# Reshaping a minibinder against a bacterial RNA phosphodiesterase

The target is RNA 2',3'-cyclic phosphodiesterase from an unclassified Pseudoalteromonas.

Target sequence: MGPCEQARRLFFALGLSAEQKQHIKQWLSRHATLSKAPTQCRNWHLTLMFLGQVEQEQAQQLINDARKLVVPRFSLTLDEHDYWPHNGLFHLRPSAPEPHLLTLAAELRALAGQHQIHDQHSRYHPHVTLARNLKTPPKVERPMPPLQMDIDHFTLYHSTRDDQGLVYKPIAEFACS

Starting binder: DFWDLLASLERAMSRREFYEFRLYLREARRARRRARGEGGTEEEDEELDEMEDQYLPADTLRDILREFRRQ

In silico complex, binder last:
């Protein structure tokens, strides 16, 4: 069968634990008022590099190349919320992104470029999306207590759907050392 | 850079024209994605709108702006 029948929408990201998601859910329910529901908590993540539609053979090459990266373990603290008015995006972010995070994102961007996958040369804005396309900024009465993420792996996800809507399925994991 | 281009357009356009461009841009990108077999639910379309703001080439955005101005 030809290659056109199995392109998948892929991205590299950091996942959140159930405990980390519960921390965010409790804060949202207690201290934030949004004009529409947050995104599904099963889908909360911090994107490292979005790849778009990737053919099966190229996906395997990207996986093989990503396994060659030497990525140290690091910690990341989500300590701010923000709202981008131009796209209505309510999100969490690190106020001071850890340099290893920025290095990892840059390495994955360079790897994607070797496979002819290029972005707009935008600055990388690490964030965790909680709601999209909000017409007004959410009312936030208290900031979220800082949430530490201890990073010991990163993941290649397939963005797809199931009977509950949008879902991200891990297809490869990459250890940090 | 997408954000730099949007900021430039906001200064160059009237408030009404910029609003109309923002709506046109969203729908044009969604139509292009549907032509590639992507999207379809509002949730999925919103995800892809977010991703394209950061990760798609600026030449696509320039093409959409050109199309908007021809209207």
């Amino acid at each position: 069968m030809g290659p056109c029948e199995q392109a998948r929408r892929l991205f590299f990201a950091l996942g959140l634990s159930a405990e980390q998601k519960q921390h965010i859910k409790q804060w949202l329910s207690r201290h934030a008022t949004l004009s529409k529901a947050p995104t599904q908590c099963r889908n909360w993540h911090l994107t490292l590099m979005f790849l778009g539609q990737v053919e099966q053979e190229q996906a395997q090459q990207l996986i093989n190349d990503a396994r060659k990266l030497v990525v140290p373990r690091f910690s990341l603290t989500l300590d701010e919320h923000d709202y981008w008015p131009h796209n209505g995006l309510f999100h969490l972010r690190p106020s001071a992104p850890e340099p290893h995070l920025l290095t990892l994102a840059a390495e994955l961007r360079a790897l994607a470029g070797q496979h002819q996958i290029h972005d707009q040369h935008s600055r990388y804005h690490p964030h965790v999306t909680l709601a999209r396309n909000l017409k007004t900024p959410p009312k936030v009465e208290r900031p979220m207590p800082p949430l530490q993420m201890d990073i010991d792996h990163f993941t290649l996800y397939h963005s797809t759907r199931d009977d509950q809507g949008l879902v991200y399925k891990p297809i490869a994991e990459f250890a940090c050392s | 850079d997408f954000w730099d281009l949007l900021a430039s357009l906001e200064r160059a356009m009237s408030r009404r024209e910029f609003y109309e461009f923002r709506l046109y841009l969203r729908e044009a990108r969604r139509a292009r994605r549907r032509a590639r077999g992507e999207g379809g639910t509002e949730e999925e379309d919103e995800e892809l709108d977010e991703m394209e703001d950061q990760y798609l080439p600026a030449d696509t955005l320039r093409d959409i702006l050109r199309e908007f101005r021809r209207q």

Every structure and binding effect here was computed, not measured.

## Helix 3 and its neighbors

The first mutant paired the binder swaps E44P and L56A. E44, in helix 3, had formed salt bridges with the target's R9 and R161, while loop residue L56 grazed its D119 and Q120. According to the prediction, this mutant bound far worse than the parent sequence. No reliable pose emerged. Proline removes the charge and tends to break helices, making it the likelier, though untested, culprit.

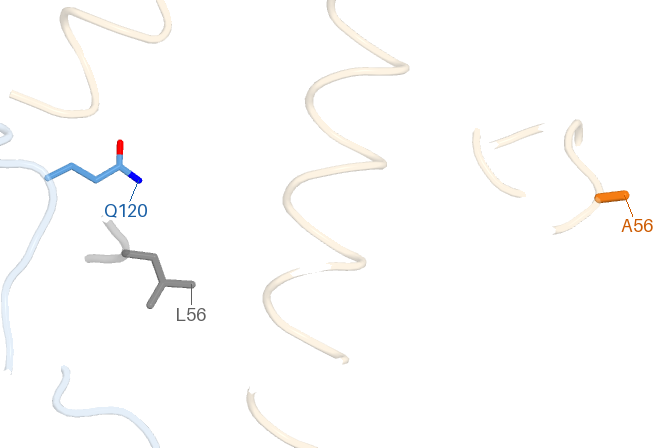
L56A near target Q120, with the mutant overlaid on the earlier pose (old side chain gray, new orange, target blue). Here and below, any dashes link polar atoms that lie close in one sampled model; only those that persist from model to model count as bonds in the text.

Next came Y55N and A58Y. Y55 had rested against the target's M49, F50 and D119, and A58, in helix 4, brushed its Q120. The short version: little change in predicted binding. N55 retained only D119 and Y58 found no stable partner, suggesting that the ring at 55 was dispensable.

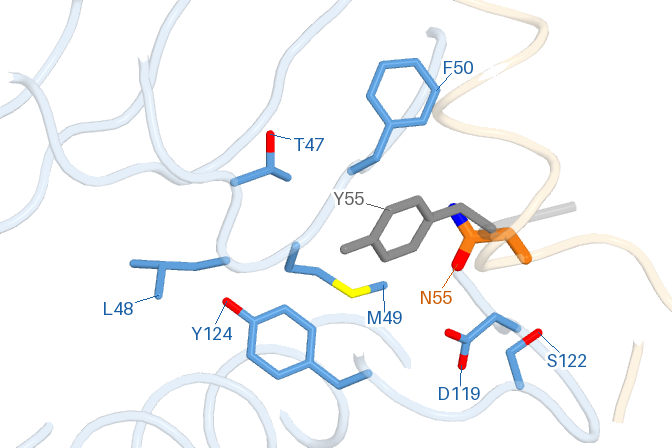
Y55N near target M49, F50 and D119.

R26Q and E50D followed. R26, in helix 2, had skimmed the target's N133. E50, in helix 3, lay against the target's L89, hydrogen-bonded to H127 and T129, and formed a salt bridge with R132. In the model, the swaps made the binder stickier, and this became the parent sequence. Q26 hydrogen-bonded to N133, while D50 kept glutamate's partners. The new bond may have helped, as may salt bridges that appeared from binder D1 and D4 to target R123.

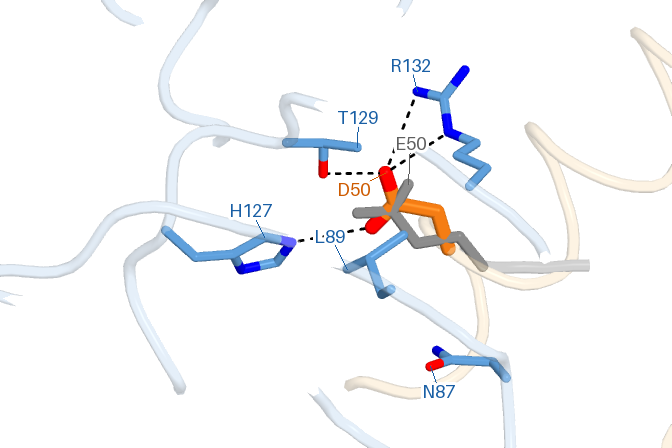
E50D among target L89, H127, T129 and R132.

L6I was combined with M51Q. L6, in helix 1, had touched the target's H86, and M51, in helix 3, its F11, F50 and Y168. With both swaps made, the binder was expected to grip more tightly than the parent sequence, and it took over that role. I6 stayed on H86, while Q51 kept F50 and hydrogen-bonded to target T47. Binder E10, F18 and Y19 also gained contacts, so the benefit may have been indirect.

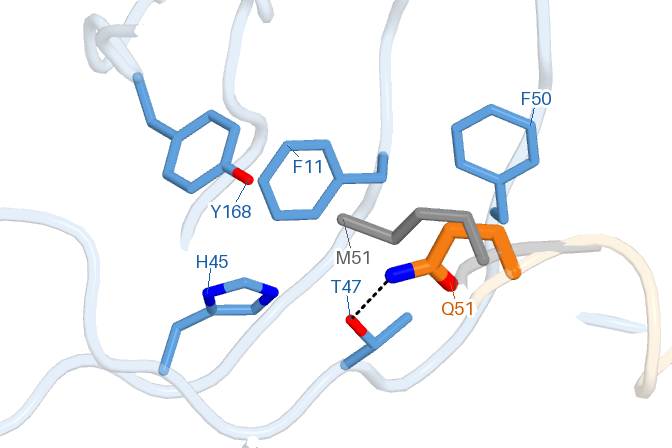
M51Q near target F11, T47, F50 and Y168.

## Helix 1 and the flanking loops

Another mutant carried D1W and E38D, both in loops. D1 had leaned on the target's S122 and engaged R123 through a salt bridge and a backbone hydrogen bond. E38 lay against target Q53. The prediction had this mutant binding far worse than the parent sequence. W1 merely brushed target Q120, and D38 formed a salt bridge with target R9 as binder E47 lost its own. Losing the acid beside R123 plausibly hurt, although neither swap was tested alone.

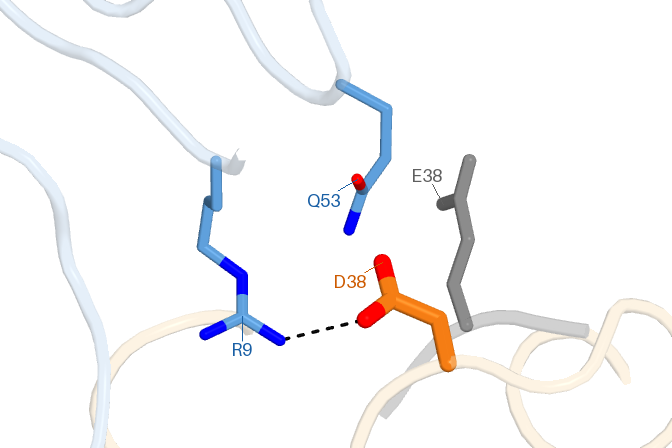
E38D near target R9 and Q53.

F2K and F18H replaced aromatic residues in helices 1 and 2. Both had contacted the target's H86, and F18 its P85 too. In brief, computed binding was about the same. K2 had no lasting contact, but H18 kept both partners, perhaps because histidine also offers a flat ring.

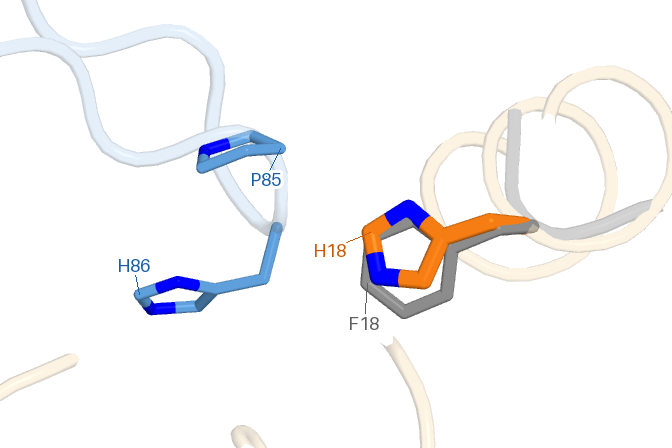
F18H beside target P85 and H86.

S8A came with D50E. S8, in helix 1, had no steady partner, while D50 engaged the target's L89, H127, T129 and R132. The computed binder came out stickier and became the parent sequence. E50 held the same partners and A8 remained free, so the contacts did not explain the gain. Alanine may have steadied its helix. Since position 50 had now changed in both directions in improved mutants, neither acid was clearly preferable.

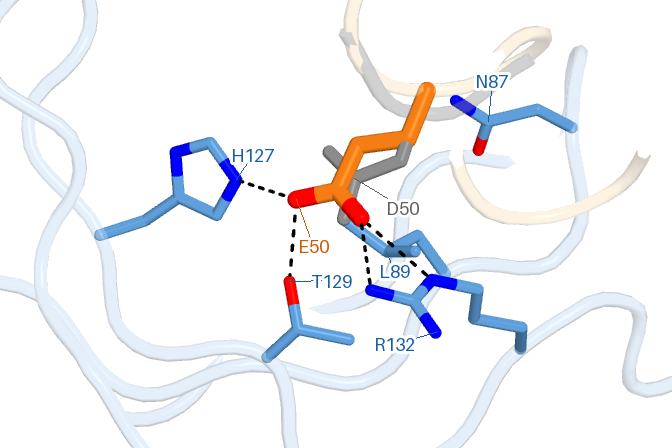
D50E among target L89, H127, T129 and R132.

## Around the target's R132 and N133

R22V and E46Y were tried together. R22, in helix 2, had hydrogen-bonded to the target's Y83 and N133 and to the backbone of P85 and L134. E46, in helix 3, formed a salt bridge with target K36 and contacted R132 and N133. The mutant was predicted to grip more loosely than the parent sequence. V22 touched only H86, while Y46 kept R132 and N133 but lost K36. Valine is short and cannot supply arginine's hydrogen bonds, a plausible cause.

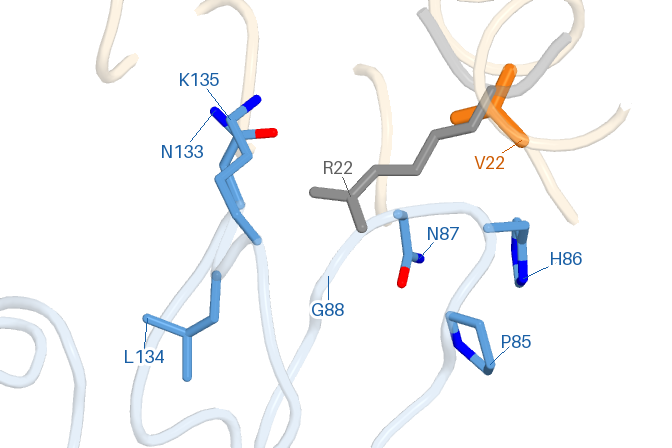
R22V near target P85, H86, N133 and L134.

E46G and E47K removed neighboring acids. E46 had engaged the target's K36, R132 and N133. E47 had a salt bridge to target R9, hydrogen bonds to S159 and Y168, and contact with L166. By prediction, binding was no different from the parent sequence's. G46 only grazed R132, but K47 reached target F11 and F50 and hydrogen-bonded to H45 and T47, possibly compensating. The tolerated loss at 46 also pointed toward R22V as the previous mutant's problem.

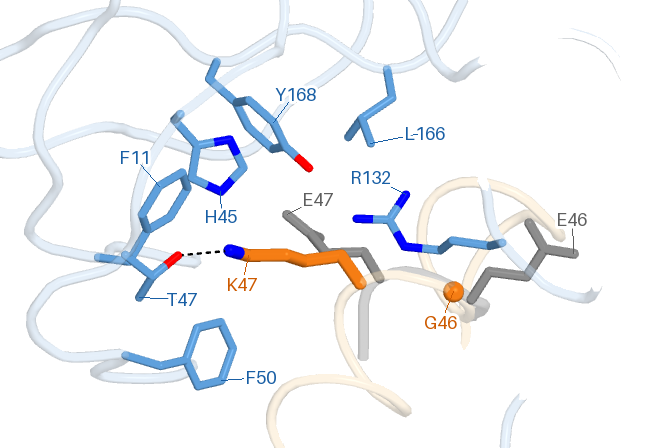
E47K and E46G near target F11, H45, T47, F50 and R132.

## The loop before helix 3 and the target's F50

E38G and G39L altered the binder's loop, where E38 had touched the target's Q53 and G39 skimmed its R9. In short, predicted binding stayed level. G38 lost its contact and L39 barely reached target R161, suggesting that these positions contributed little.

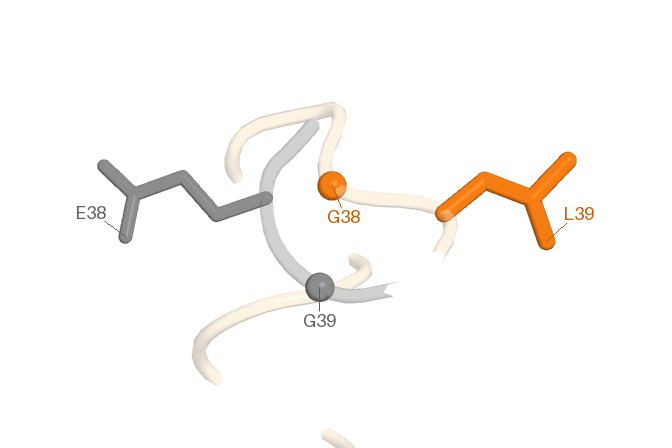
G39L and E38G, with the old binder overlaid on the new pose and no target residue close enough to draw.

R16A was paired with Q51M. R16, in helix 2, had no regular partner, and Q51 rested on the target's F50. The modeled binder was neither more nor less sticky. A16 stayed clear and M51 kept F50. This cast doubt on glutamine itself as the source of the earlier gain.

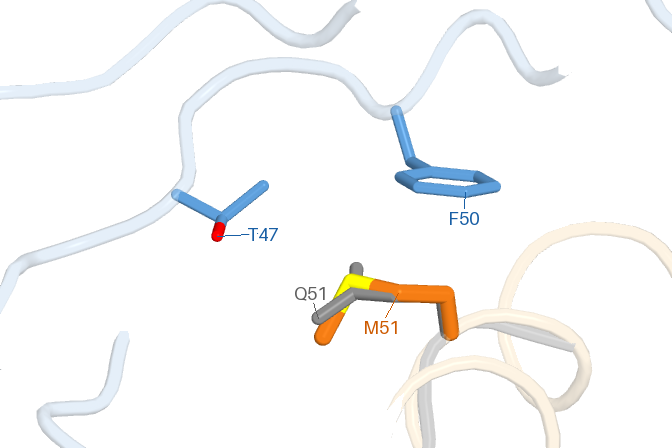
Q51M near target T47 and F50.

Q51E and Y55F changed helix 3 again. Both old residues had touched the target's F50, and Y55 its H118 too. The expected grip was about as tight as the parent sequence's. E51 added a hydrogen bond to target T47, and F55 added contacts with M49 and H121. This patch seemed to accept varied side chains without rewarding extra contacts.

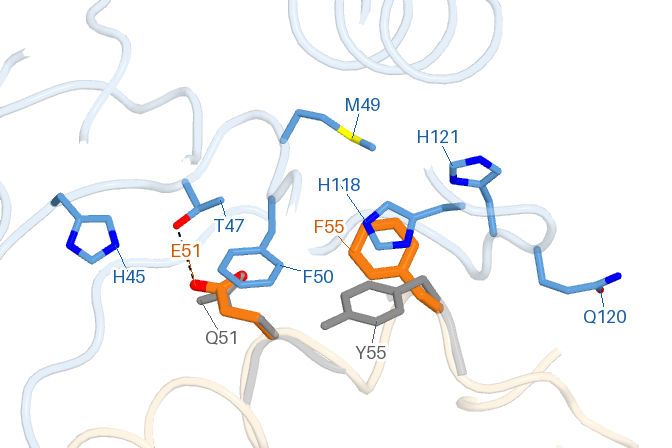
Y55F and Q51E near target T47, M49, F50, H118 and H121.

## The target's L166 and P85

E43W was joined by A58V. E43, in helix 3, had lain against the target's L166 and hydrogen-bonded to its backbone, while A58 brushed target Q120. This mutant was predicted to bind worse than the parent sequence. W43 spread over target R161, G165 and L166 without that bond, and V58 had no stable contact. Since tyrosine had been tolerated at 58, the lost bond was the stronger suspect.

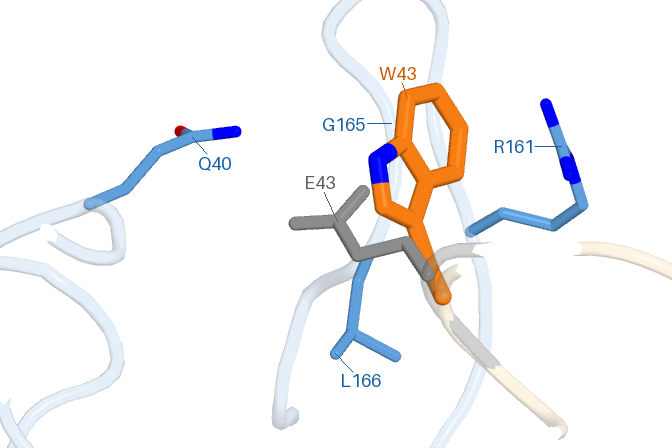
E43W near target R161, G165 and L166.

F18V and E47F followed. F18 had covered the target's P85 and H86, and E47 bonded to its R9, S159 and Y168. The predicted upshot was weaker binding. V18 kept only P85, while F47 lay among target F11, F50, R132, L166 and Y168 without polar bonds. Either could have mattered: the tolerated H18 had retained a ring, and the tolerated K47 had made replacement hydrogen bonds.

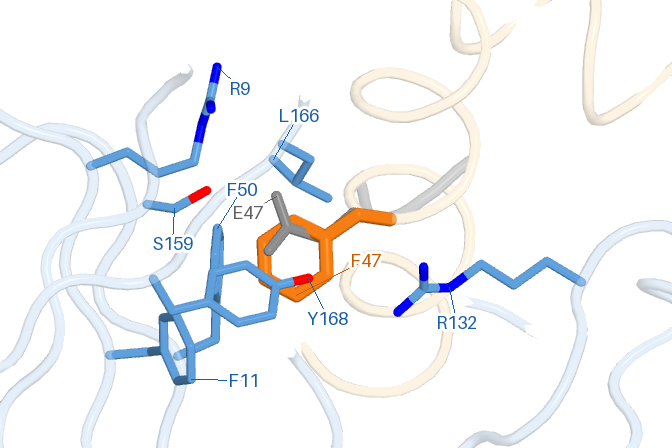
E47F among target R9, F11, F50, R132, L166 and Y168.

E10R was tested with E38N. E10, in helix 1, had touched the target's P85, and E38 its Q53. Predicted stickiness hardly moved. R10 just grazed P85, N38 skimmed target R9 and Q53, and binder E47 lost its salt bridge to R9. Neither swapped acid appeared essential.

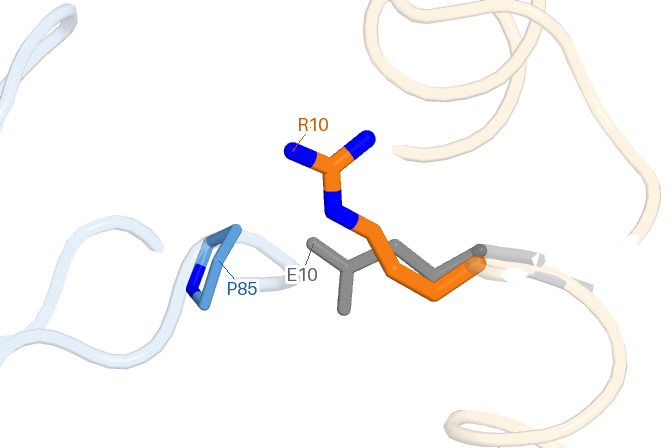
E10R beside target P85.

## What this target wants from a binder

The best design came from the S8A and D50E mutant and was predicted to bind far better than the start, with a confidently modeled interface. It carried L6I, S8A, R26Q and M51Q, with position 50 back at glutamate.

Final binder: DFWDLIAALERAMSRREFYEFRLYLQEARRARRRARGEGGTEEEDEELDEQEDQYLPADTLRDILREFRRQ

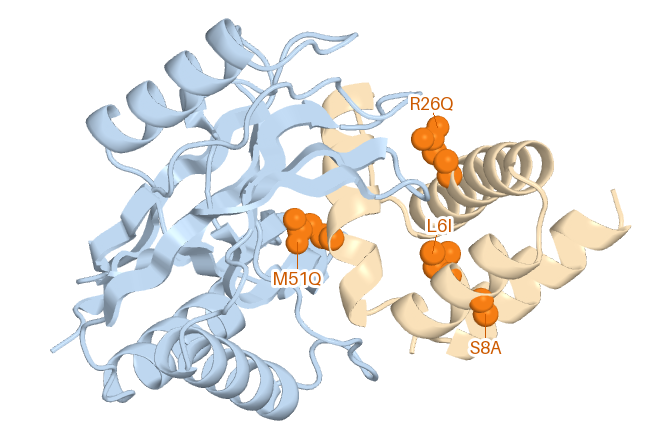
The final complex, with the target pale blue, the binder pale orange and side chains differing from the start as orange spheres.

The predictions favor acids along the binder's helix 3: glutamate or aspartate at 50 for the target's H127, T129 and R132, E44 for R161, and E43 for the L166 backbone. Position 47 appears to need a hydrogen-bonding side chain, though not necessarily an acid.

Across the interface, they favor binder R22 and Q26 for hydrogen bonds around target N133, a ring at 18 against P85 and H86, and D1 near R123. Binder W3, never swapped, also lay against target W84, H86, R123 and H125. Positions 2, 10, 16, 38, 39, 46, 51 and 55 looked more forgiving.

The predictions argue against proline in helix 3, bulky aromatics in place of the acids at 1, 43 and 47, and valine at 18 or 22. Because every mutant carried two swaps, these preferences remain inferences.